# Tuning a nanobody against a DUF1806 domain-containing protein

Target, a DUF1806 domain-containing protein from the Terrabacteria group: MQPISPEKIQPLLEHFCNRDVYLHLETTNGSYAVLRGEKTISVGSFVRNVVVRFERGMITGNGPYRVGLKMEHGWIYAEGLTDWDPASTENVLLMAGHDEEGRLMIAFQLSVTPFGTESGEKE

Starting nanobody (VHH): QVQLVESGGGVVQAGGSLRLSCAASGSIYSINSMAWYRQAPGNVRRLVAAINSLDGYTNYEDSVRGRFTISRDNAENTVSLQMNSLKPEDTAIYYCNVIALLRRSGRLHESWGQGTQVTVSS

The predicted pose of the binder on its target:
């Protein structure tokens, strides 16, 4: 990934408006807590292949960034975003936030089609 | 953890060709995207080419468009960069980049290769 350029992200968000799109939203404190050796509960959220429909998408801030999706009856917020995948298009968008050690703390994806369940697995 | 093994770097004369390869292994559930970045001395690491796993879209830096080709072998989780018509300004350390969903943690993970030197002499 590379540092977010809001002027590149804002037009991509607009392509997803007013249609059914698929969301991946992932947050965690578990990696950070484990690395520090703390006996804390692993806390996180994982949303994948959930269909959402939003009327307005906005990226704001000066780094780290926030993305807000305004829905008819609610909001989705993703904060702490620092980087984006340059393989992103108007059909699939990935943004992420990293901690001070470069570990992924938040991932935010939108897709016009369901996210893959393909097996690329190899141990 | 994801392991990346890069190969194919070296020294070549201007106008020559090289092929870089990067194999990803580990407890990977799915690949999100694969890419090559490069860093020249005194510069920041910059995108060279990326390939999306969802729709197969490729993105190229303008200076390499038409000369470099990124490709992916999904069966082996391998990304390659075919570099043709090489120029001295292509001299850099080339880094493999993989964004994947990990099987055990269920998390997206970004991994970087160790880097491979490409040197283009005039």
């Amino acid at each position: 990934m590379q540092p977010i350029s809001p002027e590149k992200i804002q037009p991509l968000l607009e392509h997803f408006c007013n249609r059914d799109v698929y969301l991946h939203l992932e947050t965690t404190n578990g990696s950070y807590a484990v690395l520090r050796g703390e006996k804390t509960i692993s806390v996180g959220s994982f949303v994948r292949n959930v269909v959402v429909r939003f009327e307005r998408g906005m990226i704001t801030g000066n780094g780290p960034y926030r993305v807000g999706l305004k829905m008819e009856h609610g909001w989705i917020y993703a904060e702490g975003l620092t980087d984006w995948d340059p393989a992103s298009t108007e059909n699939v968008l990935l943004m992420a936030g990293h901690d001070e050690e470069g570990r992924l703390m938040i991932a935010f994806q939108l897709s016009v089609t369901p996210f893959g369940t393909e097996s690329g697995e190899k141990e | 953890q994801v392991q990346l093994v890069e190969s194919g770097g070296g020294v070549v004369q201007a106008g020559g060709s090289l092929r870089l390869s990067c194999a990803a292994s580990g407890s990977i559930y799915s690949i999100n995207s694969m890419a090559w970045y490069r860093q020249a001395p005194g510069n920041v690491r910059r995108l060279v080419a990326a390939i999306n796993s969802l729709d197969g879209y490729t993105n190229y830096e303008d200076s390499v468009r038409g000369r470099f080709t990124i490709s992916r072998d999904n069966a082996e989780n391998t990304v390659s960069l075919q570099m043709n018509s090489l120029k001295p300004e292509d001299t850099a350390i080339y880094y493999c980049n993989v964004i994947a969903l990990l099987r055990r943690s269920g998390r997206l993970h970004e991994s970087w290769g160790q880097g491979t030197q490409v040197t283009v002499s005039s």

Residues are numbered sequentially along each chain, not by an antibody scheme. All structures and binding outcomes here were computed, not measured.

The site combined strands and loops of the target. In the starting model, the nanobody's CDR1 hydrogen-bonded to target D85 and Q109, while CDR2 lay along the target loop containing P86, A87 and T89. CDR3 reached strand residues E26, L94 and A107 and, with framework Y37, held the target's N-terminal M1. This design served as the first lead.

## L54→F/Y57→D

This CDR2 variant ranked far worse than the starting design. Binder L54 had packed against target V92, and Y57 against T89, but the variant had no reliable binding pose. A bulkier ring at 54 or a short, charged side chain at 57 may have spoiled that fit.

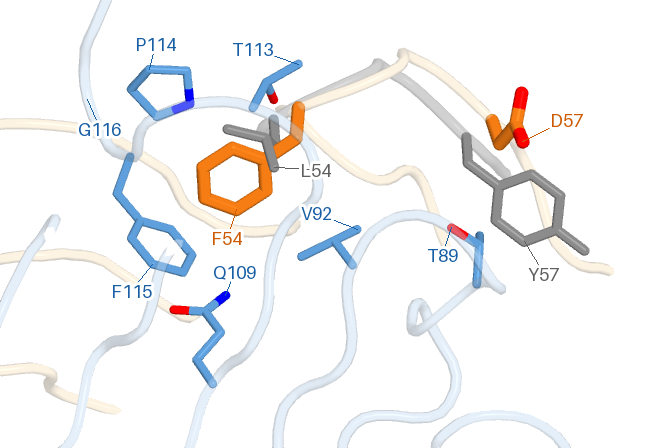
L54→F/Y57→D near target T89, V92 and F115, with old side chains in gray, new ones in orange and target residues in blue. These views use one predicted model apiece and draw its polar contacts as dashes; some don't hold up in repeat predictions, and the text doesn't count them.

## A50→V/S53→G

A large loss was predicted for these CDR2 changes, and the complex could not be modelled with confidence. Binder A50 had rested on target A87, where a branched valine may not fit. S53 had no consistent contact, although glycine could have loosened the loop. Either change could have been responsible.

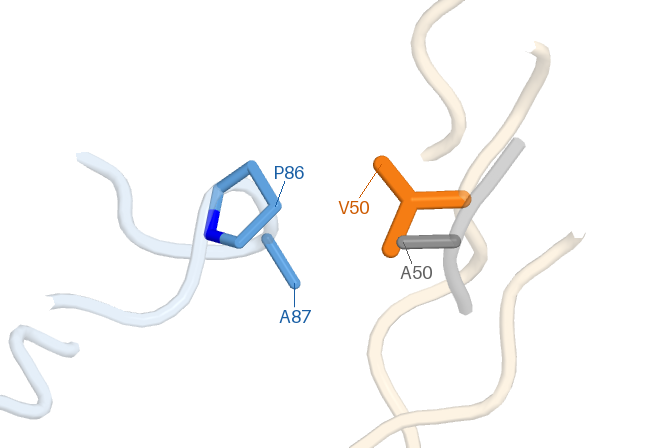
A50→V beside target P86 and A87.

## Y29→L/R104→Y

The modelled interaction got stronger, making this variant the current lead. In CDR1, Y29 had only grazed the target's C-terminal stretch, whereas L29 packed against G116, T117 and E118 there. In CDR3, R104 had lacked a steady partner, and Y104 merely brushed target E118. Elsewhere, binder G106 gained a backbone hydrogen bond to target R48. The closer fit of leucine was a plausible explanation, though the pair was not separated.

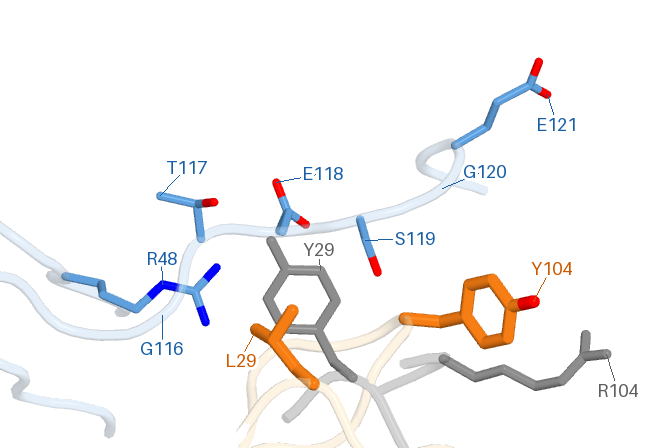
Y29→L/R104→Y with target R48 and the stretch from G116 to E121.

## L101→W/L108→F

These CDR3 changes were predicted to be helpful and were carried forward. Binder L101 had scarcely reached target H24, R48 and Q109, but W101 packed against them. F108 kept leucine's contacts with target L94, L104 and A107 and its backbone hydrogen bond to E26, and added packing on M1. Larger aromatic side chains appeared to fill the available space better. Binder Y104 also gained a backbone hydrogen bond to target E118.

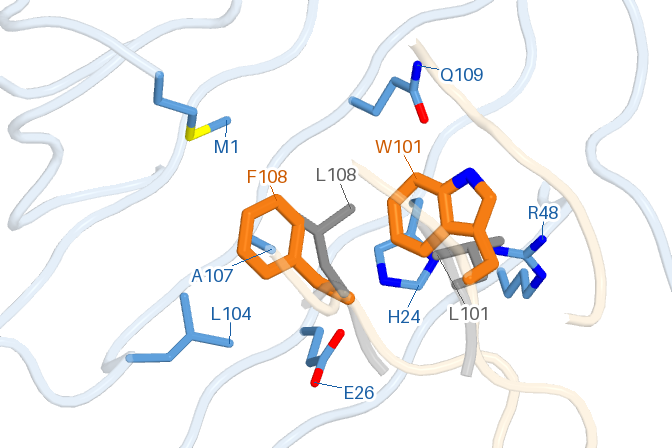
L101→W/L108→F among target M1, H24, E26, R48, L104, A107 and Q109.

## N52→Q/Y57→R

This variant ranked worse than the current lead. In CDR2, Q52 preserved asparagine's hydrogen bond to the target A87 backbone and reached T89 and V92. R57 gave up tyrosine's packing on A87 but formed a salt bridge with target E90. Meanwhile, binder Y104 and F108 lost their backbone hydrogen bonds to target E118 and E26, suggesting that the local additions came at the expense of CDR3's fit.

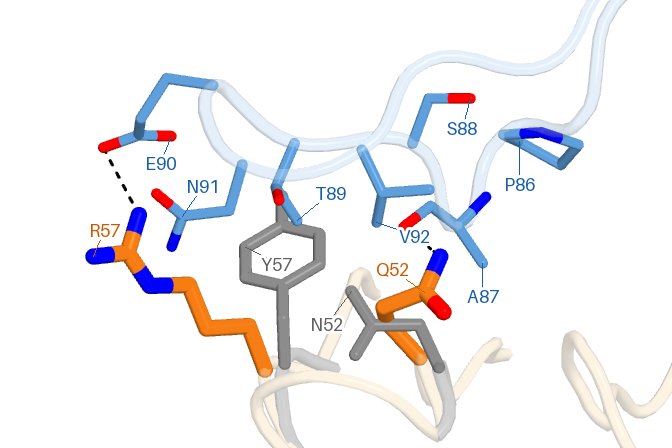
N52→Q/Y57→R along the target segment from P86 to V92.

## N52→H

Histidine here was predicted to bind worse. It packed on target A87 and V92 but lacked asparagine's hydrogen bond to the A87 backbone, and the bond from binder Y104 to target E118 disappeared again. A new salt bridge between binder R103 and that glutamate did not compensate. Since glutamine had kept the A87 bond in a variant that also fell behind, asparagine's compact shape may have mattered alongside its polarity.

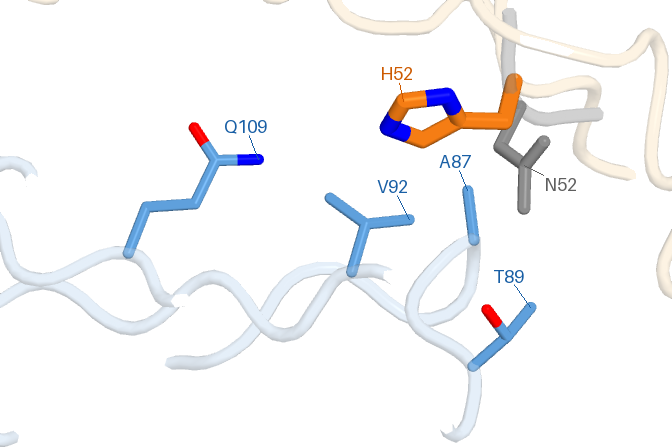
N52→H near target A87, T89, V92 and Q109.

## N52→V/S105→R

The modelled interaction became much weaker. Binder V52 still touched target A87, but its side chain could not hydrogen-bond, and neighbouring A50 and Y57 lost their packing on that residue. In CDR3, R105 packed on target F46, which serine had hardly reached. A loosened CDR2 was a likely cause, although arginine may have contributed.

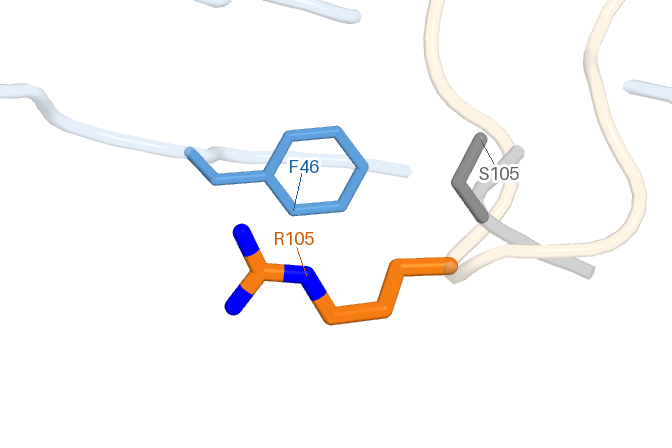
S105→R beside target F46.

## F108→I

This change brought a predicted loss. Binder I108 retained the backbone hydrogen bond to target E26 and packing on L94 and L104, but no longer covered M1 or A107. Binder Y104 also lost its bond to target E118. Hydrophobicity alone seemed insufficient here, as the broad ring spanned a patch that isoleucine only partly filled.

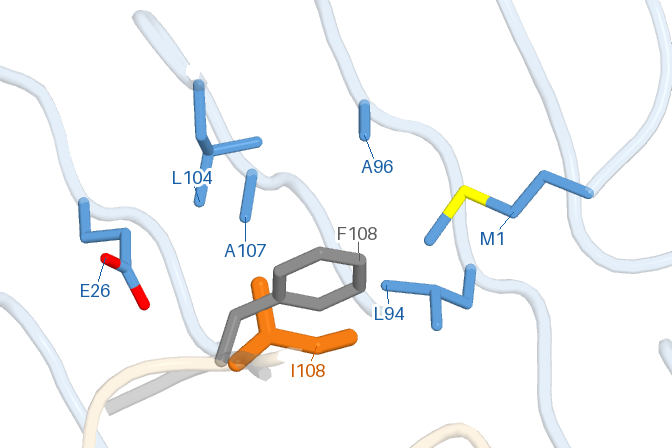
F108→I among target M1, E26, L94, A96, L104 and A107.

## R107→L/F108→L

The variant ranked far below the current lead. Binder R107 had formed a salt bridge with target E26, which neutral leucine could not replace. L108 lost both the packing on target L104 and the backbone hydrogen bond to E26. Leucine at 108 had made that bond in earlier designs, so removing arginine may have unsettled this whole segment of CDR3.

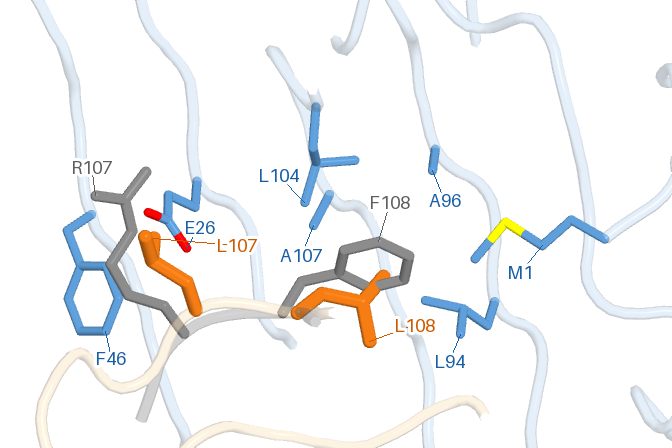
R107→L/F108→L near target M1, E26, F46, L94, L104 and A107.

## N32→W/L54→M

These changes were predicted to be very harmful. In CDR1, N32 had hydrogen-bonded to target D85 and Q109, while L54 in CDR2 had packed on N91 and V92. No trustworthy pose emerged, leaving no new contacts to interpret.

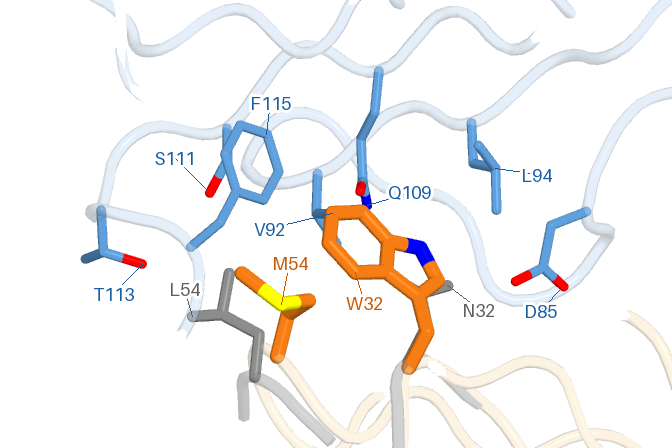
N32→W/L54→M laid onto the earlier design's pose, near target D85, V92, Q109 and T113.

## N32→W

Alone, this change also ranked far worse and left the pose uncertain. Tryptophan was therefore enough to produce a large predicted loss, while methionine's effect remained unknown. A bulky ring probably could not fit where the small amide had linked target D85 and Q109.

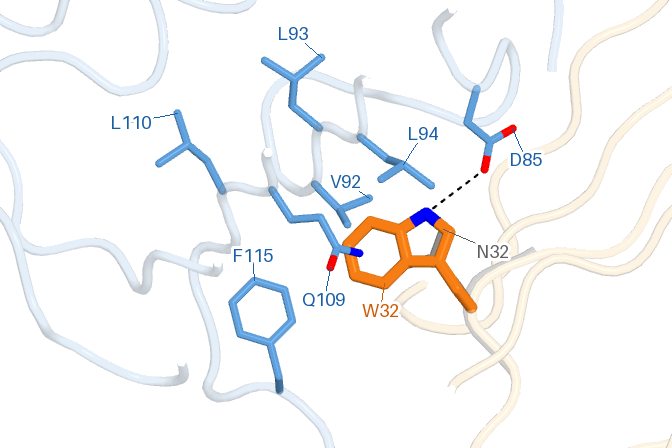
N32→W near target D85, L94, Q109 and F115.

## N59→R/W101→A

The pair was predicted to be roughly harmless, and the current lead stayed. In CDR2, R59 kept the hydrogen bond to the target P86 backbone and added packing on that proline. A101 lost tryptophan's packing on target H24, R48 and Q109, and binder N32 lost its bond to D85. Either arginine and small shifts elsewhere offset these losses, or tryptophan contributed less than its contacts suggested.

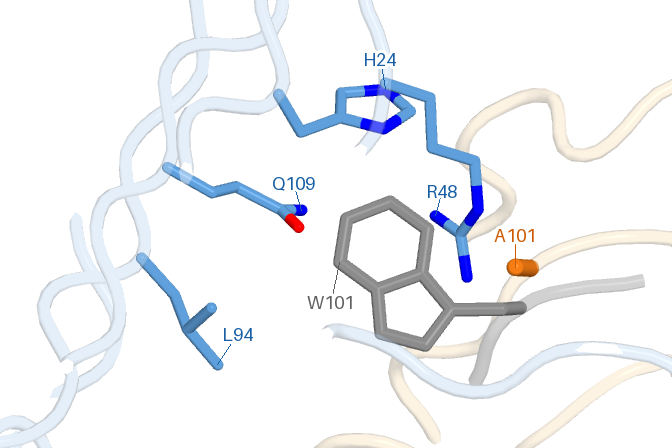
W101→A near target H24, R48, L94 and Q109.

## G106→E

This CDR3 variant was predicted to bind better and became the current lead. Glycine had by then been making only glancing contacts. E106 formed a salt bridge and a backbone hydrogen bond with target R48, packed on R48 and T117, and hydrogen-bonded to the E118 backbone. Binder R103 also gained a salt bridge to E118. The glutamate apparently supplied a complementary charge while tying CDR3 to both a target strand and the C-terminal stretch.

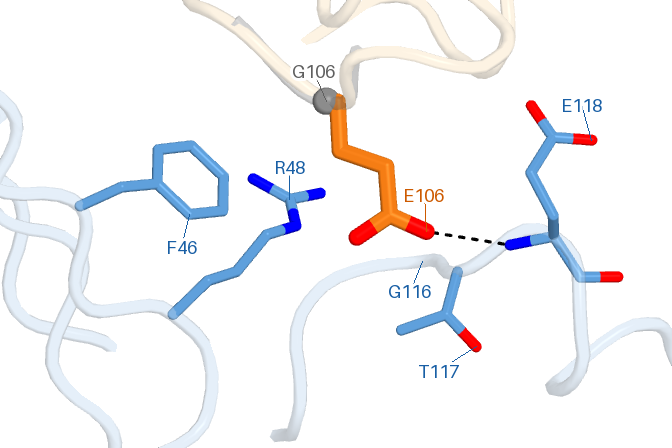
G106→E among target F46, R48, G116, T117 and E118.

## L29→N

The modelled interaction got weaker. Binder L29 had packed on target T117 and E118, whereas polar N29 only skimmed E118. Binder R103 and Y104 lost their bonds to E118, and E106 lost its backbone bond to target R48. Leucine may have steadied the target's C-terminal stretch for CDR3, something neither asparagine nor the original tyrosine seemed shaped to do.

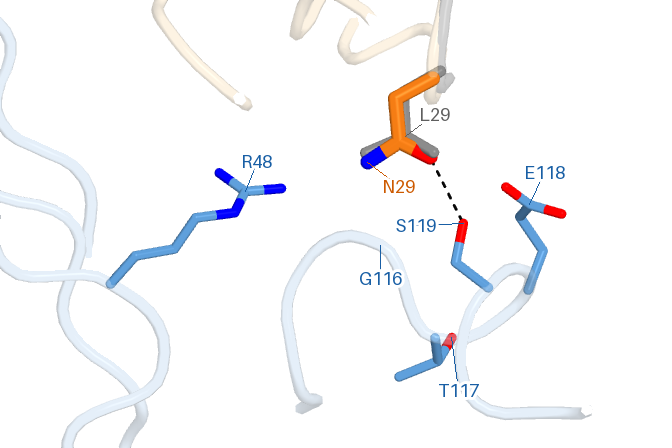
L29→N near target R48 and residues G116 to S119.

## N32→K/D55→H

A large predicted loss followed, with no dependable pose. Binder D55 in CDR2 had made only marginal contact with target N91, whereas N32 had bonded to D85 and Q109. Lysine might seem a natural partner for aspartate, but like tryptophan it may have been too large. Histidine's share could not be separated.

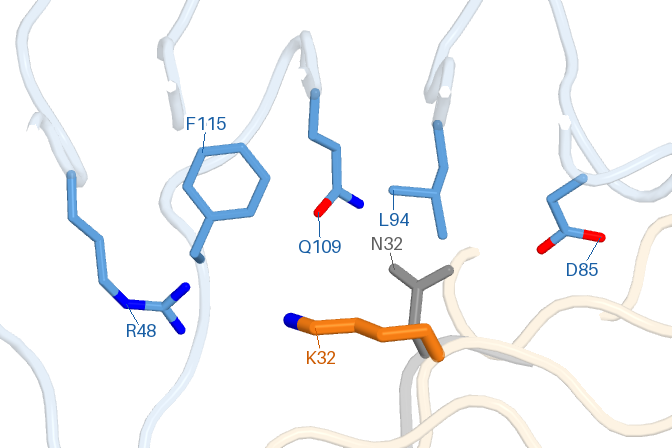
N32→K near target R48, D85, L94, Q109 and F115.

## N52→I/F108→D

This variant ranked far worse and could not be placed confidently on the target. Isoleucine removed the binder amide that had bonded to the target A87 backbone. Aspartate replaced the ring on the target's hydrophobic patch with a negative charge near E26. Both changes plausibly hurt.

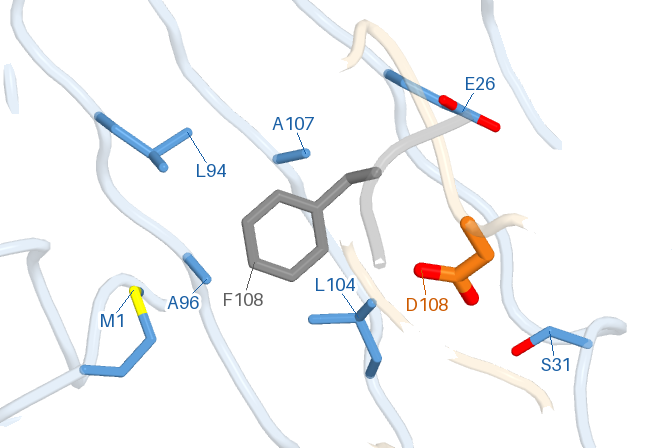
F108→D near target M1, E26, L94, L104 and A107.

## The best design and what this target wants

The best design carried Y29→L/L101→W/R104→Y/G106→E/L108→F. It ranked far better than the start and had a confidently predicted interface.

Final sequence: QVQLVESGGGVVQAGGSLRLSCAASGSILSINSMAWYRQAPGNVRRLVAAINSLDGYTNYEDSVRGRFTISRDNAENTVSLQMNSLKPEDTAIYYCNVIAWLRYSERFHESWGQGTQVTVSS

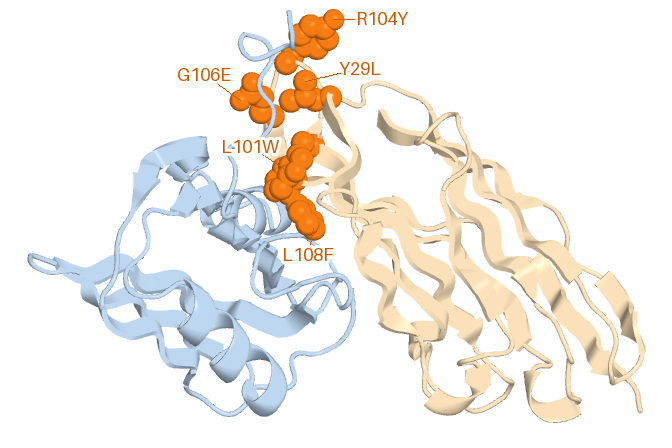
The whole final complex, with the target in pale blue, the binder in pale orange and side chains that differ from the start as orange spheres.

The predictions favored small polar side chains at binder positions 32 and 52, where asparagines bonded to target D85 and Q109 and to the A87 backbone. Every variant replacing either ranked worse. The original A50, L54 and Y57 also remained preferable, though they were only changed in pairs.

In CDR3, the models favored an aromatic ring at 108 over target M1, L94, L104 and A107, with complementary charges beside it: glutamate at 106 for target R48 and arginine at 107 for target E26. In CDR1, leucine at 29 suited target T117 and E118. Support for binder W101 and Y104 was weaker, since neither was tested alone.

The changes to avoid, by these predictions, were added bulk at 32 or 52, a small polar residue at 29, a smaller or charged one at 108, and probably loss of the positive charge at 107. New local contacts were a poor trade when established hydrogen bonds gave way elsewhere.